Scientist: The target is a virion structural protein: MATRPNIKLLKGVDNNVYALLNAQTGYPAVTVGAALRIQNKGGPDVYIQEGLASIEVNGGTTLTTNKQACTKSDAVGVIATCINNTIINVEVI

The starting antibody Fv, numbered sequentially along its heavy (HC) and light (LC) chains, is: VH: QVQLVQSGAEVKKPGASVKVSCKASGYSFKGYSIHWVRQAPGQGLEWMGWIKPSMGLINFAQIFQGRVTLTRDTSISTAYMDLNRLKSDDTAVYYCARFPGSSPYMTEPIMDVWGAGTTVTVSS VL: DIQMTQSPSSLSASVGDRVTITCQASQDVEKYLNWYQQQPGKAPKLLIYDATKLQTGVPSRFSGSGSGTDFTFTISSLQPEDIGTYYCQQGDESDTFGGGTKLEIK

A model of the two together, with the target as the first chain:
């Protein structure tokens, strides 16, 4: 099984993590709702939240550099937001 | 239809402050950053900063640090730009805009949307 | 903030000419580089995003190339309606614009 590449996050938008995973050419499709381990590989903080709604003030989980968090199975989406473009690594678990 | 409607022209004296509003319609205001860009007469575009309305995340150009405040009211889909301690060289047209958010994993960007601009004149 | 150096600051060309404008970023911005056109009296309009991708409704004579720090914008065959000022904008850190290139028709 090939190692999955890091995902680029765009600053100032709601990044749909499942959609970004599935945009990676040459890797198996990821079913929406698969549990994910998400690790911040860049310098800027990454804010993540299950669902498709925008993260509100004081919402979501903050991942500082190298920190990781897991999503539950059955999430209808995962939104990631950041103040500067950065990268995350995502593994299906 | 997607649009950004800005408040009207302002005339200010040096040392005053100005607040320009930018009302969004036709799209999900919370999901996209609003950028502020100014253009002095005969000059190029100068990026001032952006705000993402949902969390209130802000970034701005270093030259405006301490002078610019970016806020929003999500209940009325409106972003605001406050510039204080005005100087004559702050005379410009101030635009709000929704810039395209795109990545290599998407086939099309969101269309850029610009307000019509707000002329701010700073004179004694 | 990332500095964007745009060249030339102005140029004059004839209809049918190939026009080339360059931008250099002070640090690696990968592909996060846009090109805008501003016609006199109007707000700017996006032409190229992600360095190379043509925005919907933009004529194919416009193109962009480059990545990292060096970027090029090209009009393959200049038309009368292409008059205006062209700006690059990096979107990697902040959203800094280049100084602009004023394009005139001879």
């Amino acid at each position: 099984m090939a190692t999955r590449p890091n995902i680029k996050l765009l600053k100032g938008v709601d990044n749909n993590v499942y959609a970004l995973l599935n945009a990676q050419t040459g890797y198996p499709a990821v079913t929406v709702g698969a549990a994910l381990r998400i690790q911040n590989k860049g310098g800027p903080d990454v804010y993540i939240q299950e669902g498709l709604a925008s993260i509100e003030v004081n919402g979501g989980t903050t991942l500082t550099t190298n920190k990781q968090a897991c999503t539950k199975s059955d999430a209808v989406g995962v939104i990631a937001t950041c103040i500067n473009n950065t990268i995350i690594n995502v593994e299906v678990i | 239809q997607v649009q950004l409607v800005q408040s009207g022209a302002e005339v200010k004296k040096p040392g005053a402050s100005v607040k320009v509003s930018c009302k969004a319609s036709g799209y999900s205001f919370k999901g996209y950053s609003i950028h502020w860009v100014r253009q002095a007469p005969g000059q190029g575009l100068e990026w001032m900063g952006w705000i993402k309305p949902s969390m209130g995340l802000i970034n701005f150009a270093q030259i405006f640090q301490g002078r610019v405040t970016l806020t929003r009211d999500t209940s009325i889909s409106t972003a605001y730009m406050d510039l204080n301690r005005l100087k004559s060289d702050d005379t410009a047209v101030y635009y709000c805009a929704r810039f395209p958010g795109s990545s290599p994993y998407m086939t099309e960007p969101i269309m850029d949307v610009w307000g019509a601009g707000t002329t701010v004149t700073v004179s004694s | 903030d990332i500095q964007m150096t745009q060249s030339p600051s102005s140029l004059s060309a004839s209809v049918g000419d190939r026009v080339t404008i360059t931008c250099q970023a002070s640090q690696d911005v990968e592909k996060y580089l846009n090109w805008y056109q501003q016609q006199p009296g109007k707000a700017p309009k996006l032409l190229i995003y992600d360095a190379t991708k043509l925005q919907t409704g933009v004529p194919s004579r416009f193109s962009g190339s480059g990545s990292g720090t060096d970027f090029t914008f090209t009009i393959s065959s200049l038309q009368p309606e292409d008059i205006g000022t062209y700006y690059c904008q990096q979107g990697d850190e902040s959203d800094t614009f280049g100084g602009g290139t004023k394009l005139e028709i001879k």

Colleague: All structures and binding effects here are computed estimates, untested by experiment.

Scientist: Quick sanity check on HC S33Y: gain, loss, or wash?

Colleague: A large predicted loss. S33, in CDR-H1, hydrogen-bonds to the backbone of target G12. With tyrosine there, the antibody has no reliable placement on the target. A small side chain lets the loop approach that backbone closely, and a ring probably doesn't fit.

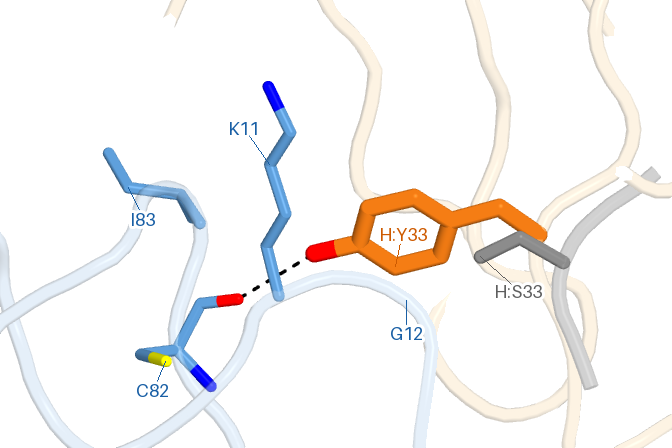
HC S33Y near target K11, G12 and I83, with the old side chain gray, the new one orange and the target blue. These views use one predicted model apiece and draw its polar contacts as dashes; a bond that most other predictions lack is treated as absent in the text.

Scientist: Before I put HC M55N on the order sheet, tell me: does it hurt binding?

Colleague: Yes, predicted binding suffers badly. M55, in CDR-H2, lies against target Y47, I55 and E56, and the mutant's binding mode is uncertain. Short, polar asparagine is likely a poor replacement for a flexible hydrophobic chain on that partly greasy patch.

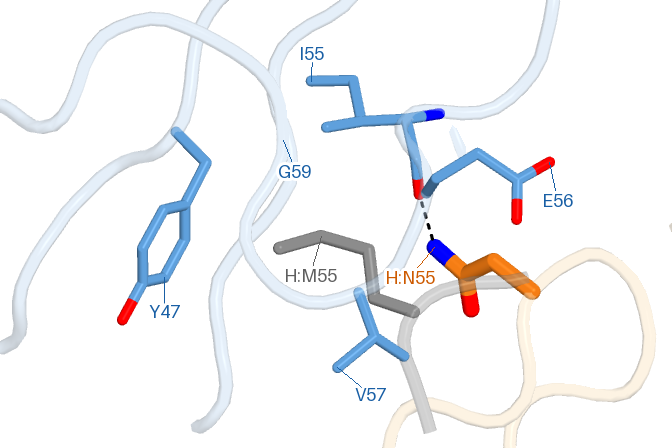
HC M55N beside target Y47, I55 and E56.

Scientist: What does HC K30Y/K52W do to affinity?

Colleague: Lowers it, by prediction. K30 in CDR-H1 forms a salt bridge with target E56, and K52 in CDR-H2 forms one with target D14. Y30 still touches E56 and hydrogen-bonds to it, while W52 covers target G12, V13 and D14, but both charge pairs are gone. HC S33 also loses its bond to G12, though HC Y105 picks up target N16. Losing the charges plausibly matters, but I can't divide the blame between the substitutions.

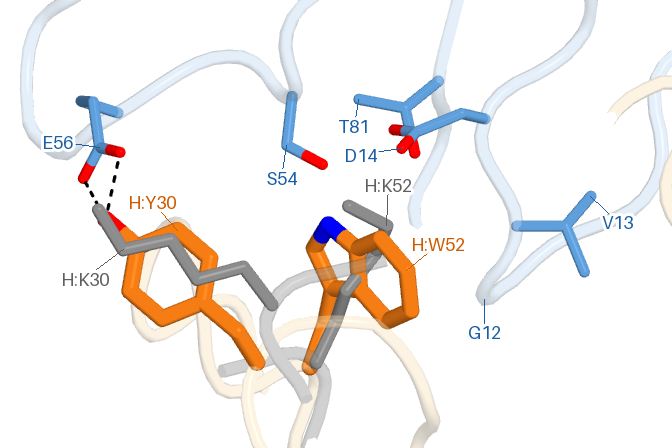
HC K30Y/K52W with target G12, V13, D14 and E56.

Scientist: And HC K52T alone: gain, loss, or wash?

Colleague: A loss in the model. Lysine runs along target G12 and V13 to reach D14, whereas threonine makes no lasting contact. HC S33 now rests against G12 without its hydrogen bond, and HC S54 gains a backbone bond with target V57. That apparently doesn't replace lysine's reach and charge.

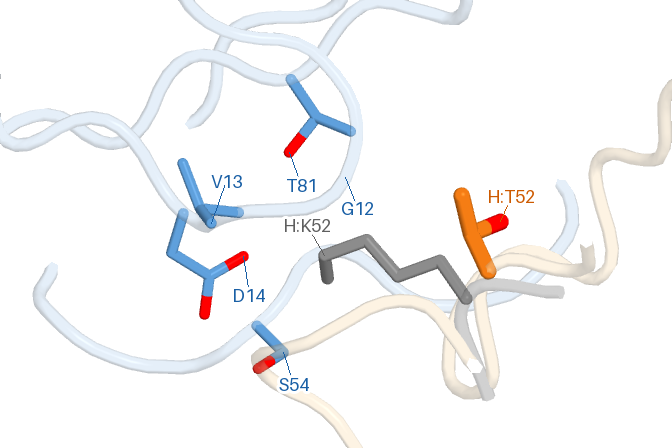
HC K52T near target G12, V13 and D14.

Scientist: Would HC I58V hurt binding?

Colleague: No, it's predicted to be essentially neutral. Either residue at this CDR-H2 position only grazes target I83, so removing a methyl group changes little. The starting sequence remains the working design.

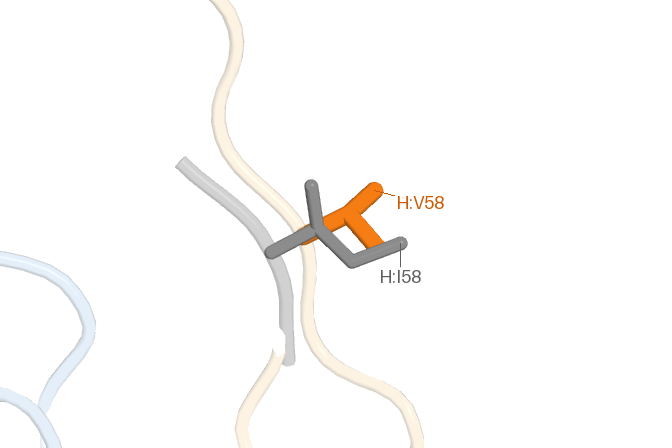
HC I58V, with no target residue close enough to be drawn.

Scientist: What does HC K52R do to affinity?

Colleague: Lowers it in the prediction, and the mutant can't be placed with confidence, so I have no new contacts to describe. Arginine keeps the positive charge, which suggests charge alone isn't enough. Lysine's slimmer tip may fit the approach past target G12 and V13 to D14 better than a broad guanidinium group.

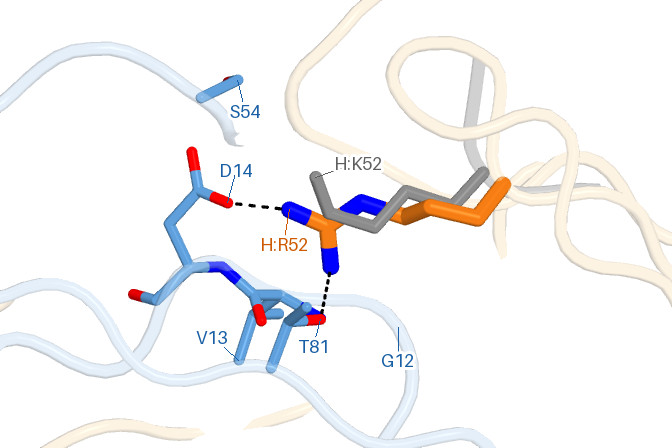
HC K52R near target G12, V13 and D14.

Scientist: Quick check on LC G91Y: gain, loss, or wash?

Colleague: A predicted gain, and it becomes the working design. This CDR-L3 residue hydrogen-bonds to target K11 through its backbone both before and after, so the contacts don't explain the improvement. Replacing glycine may stiffen the loop, but that is conjecture.

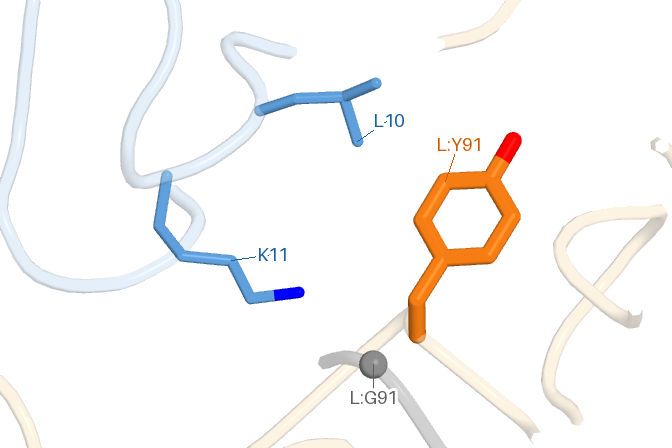
LC G91Y beside target L10 and K11.

Scientist: Before I order HC S54G, does it hurt binding?

Colleague: No, computed binding is about the same. The serine, in CDR-H2, hydrogen-bonds to the backbone of target I55, while glycine only brushes target I55, E56 and V57. That bond seems to be worth little overall. The working design keeps serine.

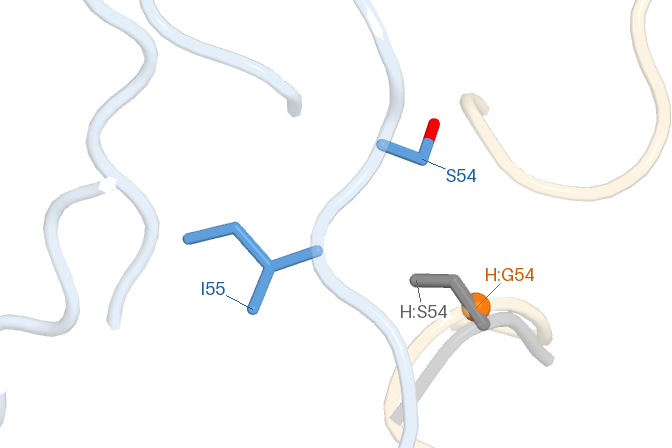
HC S54G beside target S54 and I55.

Scientist: What does LC E93D/S94G do to affinity?

Colleague: Raises the predicted affinity, and both substitutions join the working design. The old CDR-L3 residues hardly engage: E93 skims target K11 and N85, and S94 skims K11. Now D93 hydrogen-bonds to target N84, and the backbone of G94 bonds to both K11 and N84. A shorter acid and a flexible glycine may let the loop settle against these polar groups, though neither gets the credit alone.

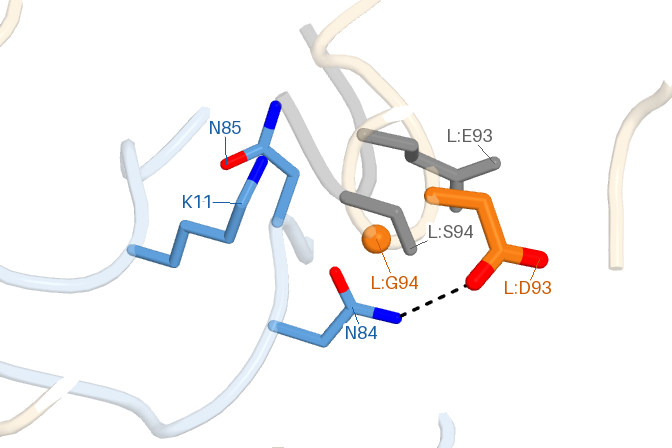
LC E93D/S94G with target K11, N84 and N85.

Scientist: HC W50F: gain, loss, or wash?

Colleague: A gain in the model, so F50 is carried forward. Both rings at this CDR-H2 position sit against target K11, G12 and I83. With the same partners, the reason isn't evident, although the smaller ring may fit between the two target loops more comfortably.

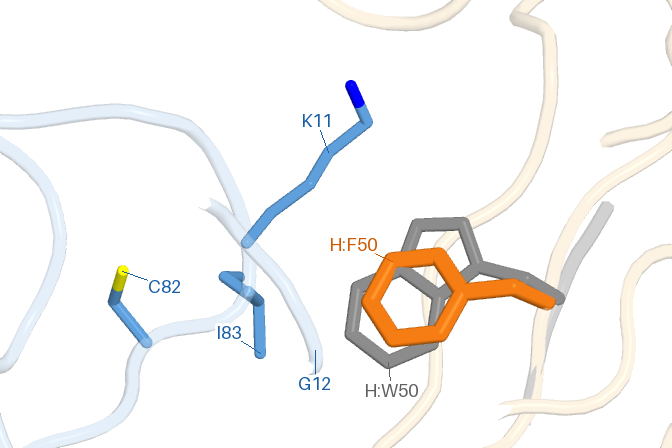
HC W50F against target K11, G12 and I83.

Scientist: If I put HC S33A/F50W on the order sheet, does binding suffer?

Colleague: Yes, it's expected to. W50 touches the same target residues as F50. A33 stays against target G12, with a bond between backbones replacing the serine's hydrogen bond. We've just seen tryptophan fare worse than phenylalanine, so the reversal could account for the loss, and alanine's own effect is unresolved.

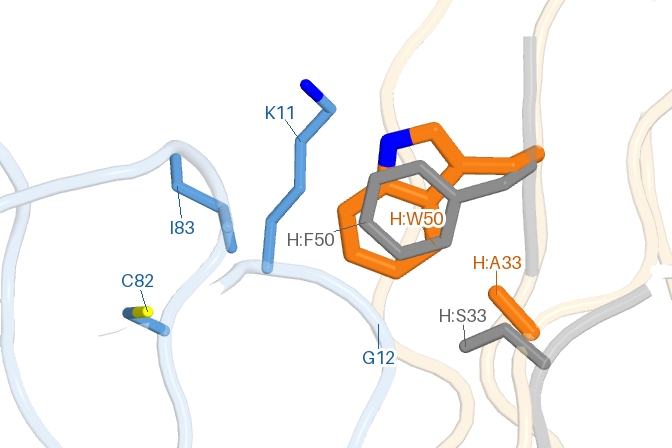
HC S33A/F50W near target K11, G12 and I83.

Scientist: What does HC S54H do to affinity?

Colleague: Lowers the computed affinity. Histidine trades the bond to target I55 for one to the backbone of target S54, and presses against that serine and target E56. Meanwhile HC K30 loses its contact and salt bridge with E56, although LC D92 gains a hydrogen bond to target N85. Since glycine is tolerated here, the likely problem is a bulky ring displacing a neighbor's charge pair.

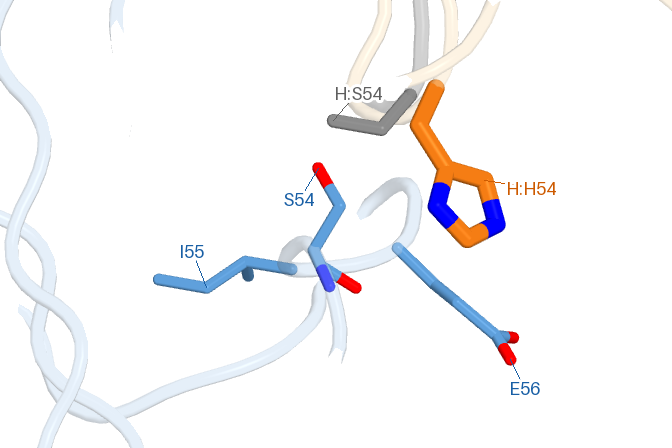
HC S54H beside target S54, I55 and E56.

Scientist: Sanity check on LC G94D: gain, loss, or wash?

Colleague: A predicted wash, so glycine stays. Aspartate gives up the backbone bonds to target K11 and N84 and makes only glancing contact. Elsewhere, HC W47 meets target K11, HC N59 bonds to N84, and HC P104 reaches A23. Against that, LC E30 loses its salt bridge with target K8, LC Y32 leaves L10, and HC K52 leaves V13. The trades seem to cancel, so glycine isn't indispensable.

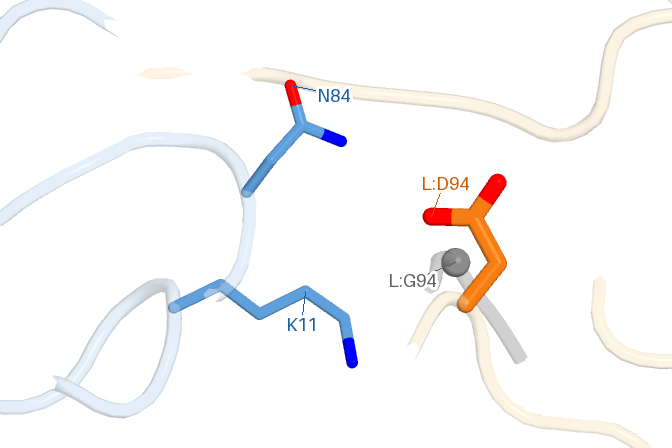
LC G94D near target K11 and N84.

Scientist: Before I order HC N59T, does it hurt binding?

Colleague: Yes, modeled binding suffers. In the working design, N59 of CDR-H2 hydrogen-bonds to the backbone of target I83. Threonine scarcely reaches that residue, probably because its polar group sits closer to the main chain. A new backbone bond between HC S33 and target G12 doesn't make up the difference.

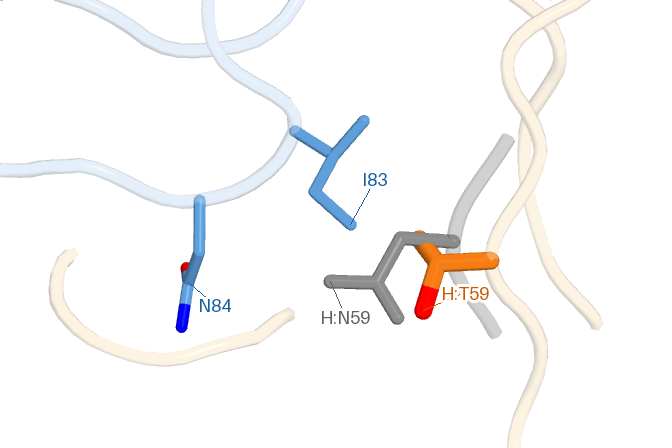
HC N59T near target I83 and N84.

Scientist: What does HC Y105L do to affinity?

Colleague: Nothing meaningful; predicted affinity holds steady. Y105, in CDR-H3, leans on L20 in a target helix, and leucine leans on neighboring A19 instead. One hydrophobic contact seems about as good as the other, and tyrosine stays.

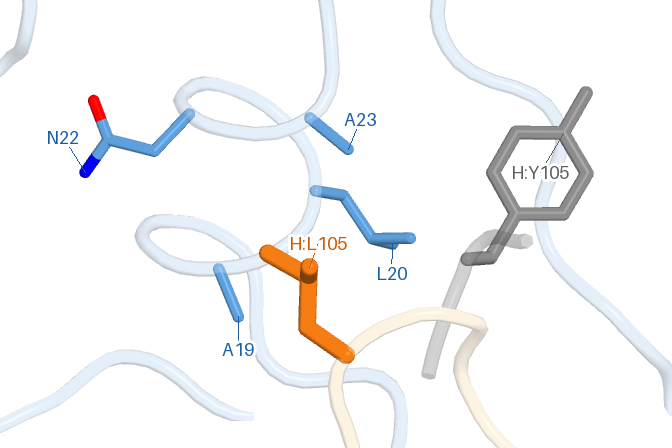
HC Y105L near target A19 and L20, with the old binder laid onto the new pose.

Scientist: Which design comes out best overall?

Colleague: The one carrying HC W50F and LC G91Y/E93D/S94G. It is predicted to bind far better than the start, with a confidently modeled interface.

Its sequence is: VH: QVQLVQSGAEVKKPGASVKVSCKASGYSFKGYSIHWVRQAPGQGLEWMGFIKPSMGLINFAQIFQGRVTLTRDTSISTAYMDLNRLKSDDTAVYYCARFPGSSPYMTEPIMDVWGAGTTVTVSS VL: DIQMTQSPSSLSASVGDRVTITCQASQDVEKYLNWYQQQPGKAPKLLIYDATKLQTGVPSRFSGSGSGTDFTFTISSLQPEDIGTYYCQQYDDGDTFGGGTKLEIK

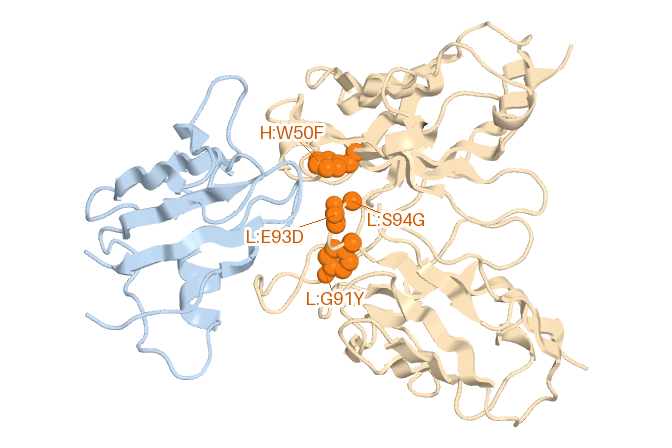
The final complex, with the target pale blue, the binder pale orange and side chains that differ from the start as orange spheres.

Scientist: So what does this target want from a binder?

Colleague: The predictions favor a close fit around the target's K11–D14 and C82–N85 loops. On the HC, that means small S33 at target G12, phenylalanine over tryptophan at 50, and N59 reaching the backbone of I83. They also favor lysine at HC 52 for target D14, and hydrophobic M55 against target Y47 and I55. HC K30 pairs with target E56, and both mutants that break that pair fare worse, though other things change too.

On the LC, they favor Y91 and the D93/G94 pair, which offer hydrogen bonds to target K11, N84 and N85. In the final model, LC E30 and D92 pair with target K8, and LC D95 with K11, but those acids are never varied.

They argue against the bulky rings tried at HC 33 and 54, asparagine at HC 55, threonine at HC 59, and replacing HC K52, even with arginine. HC 58, HC 105 and LC 94 look more forgiving.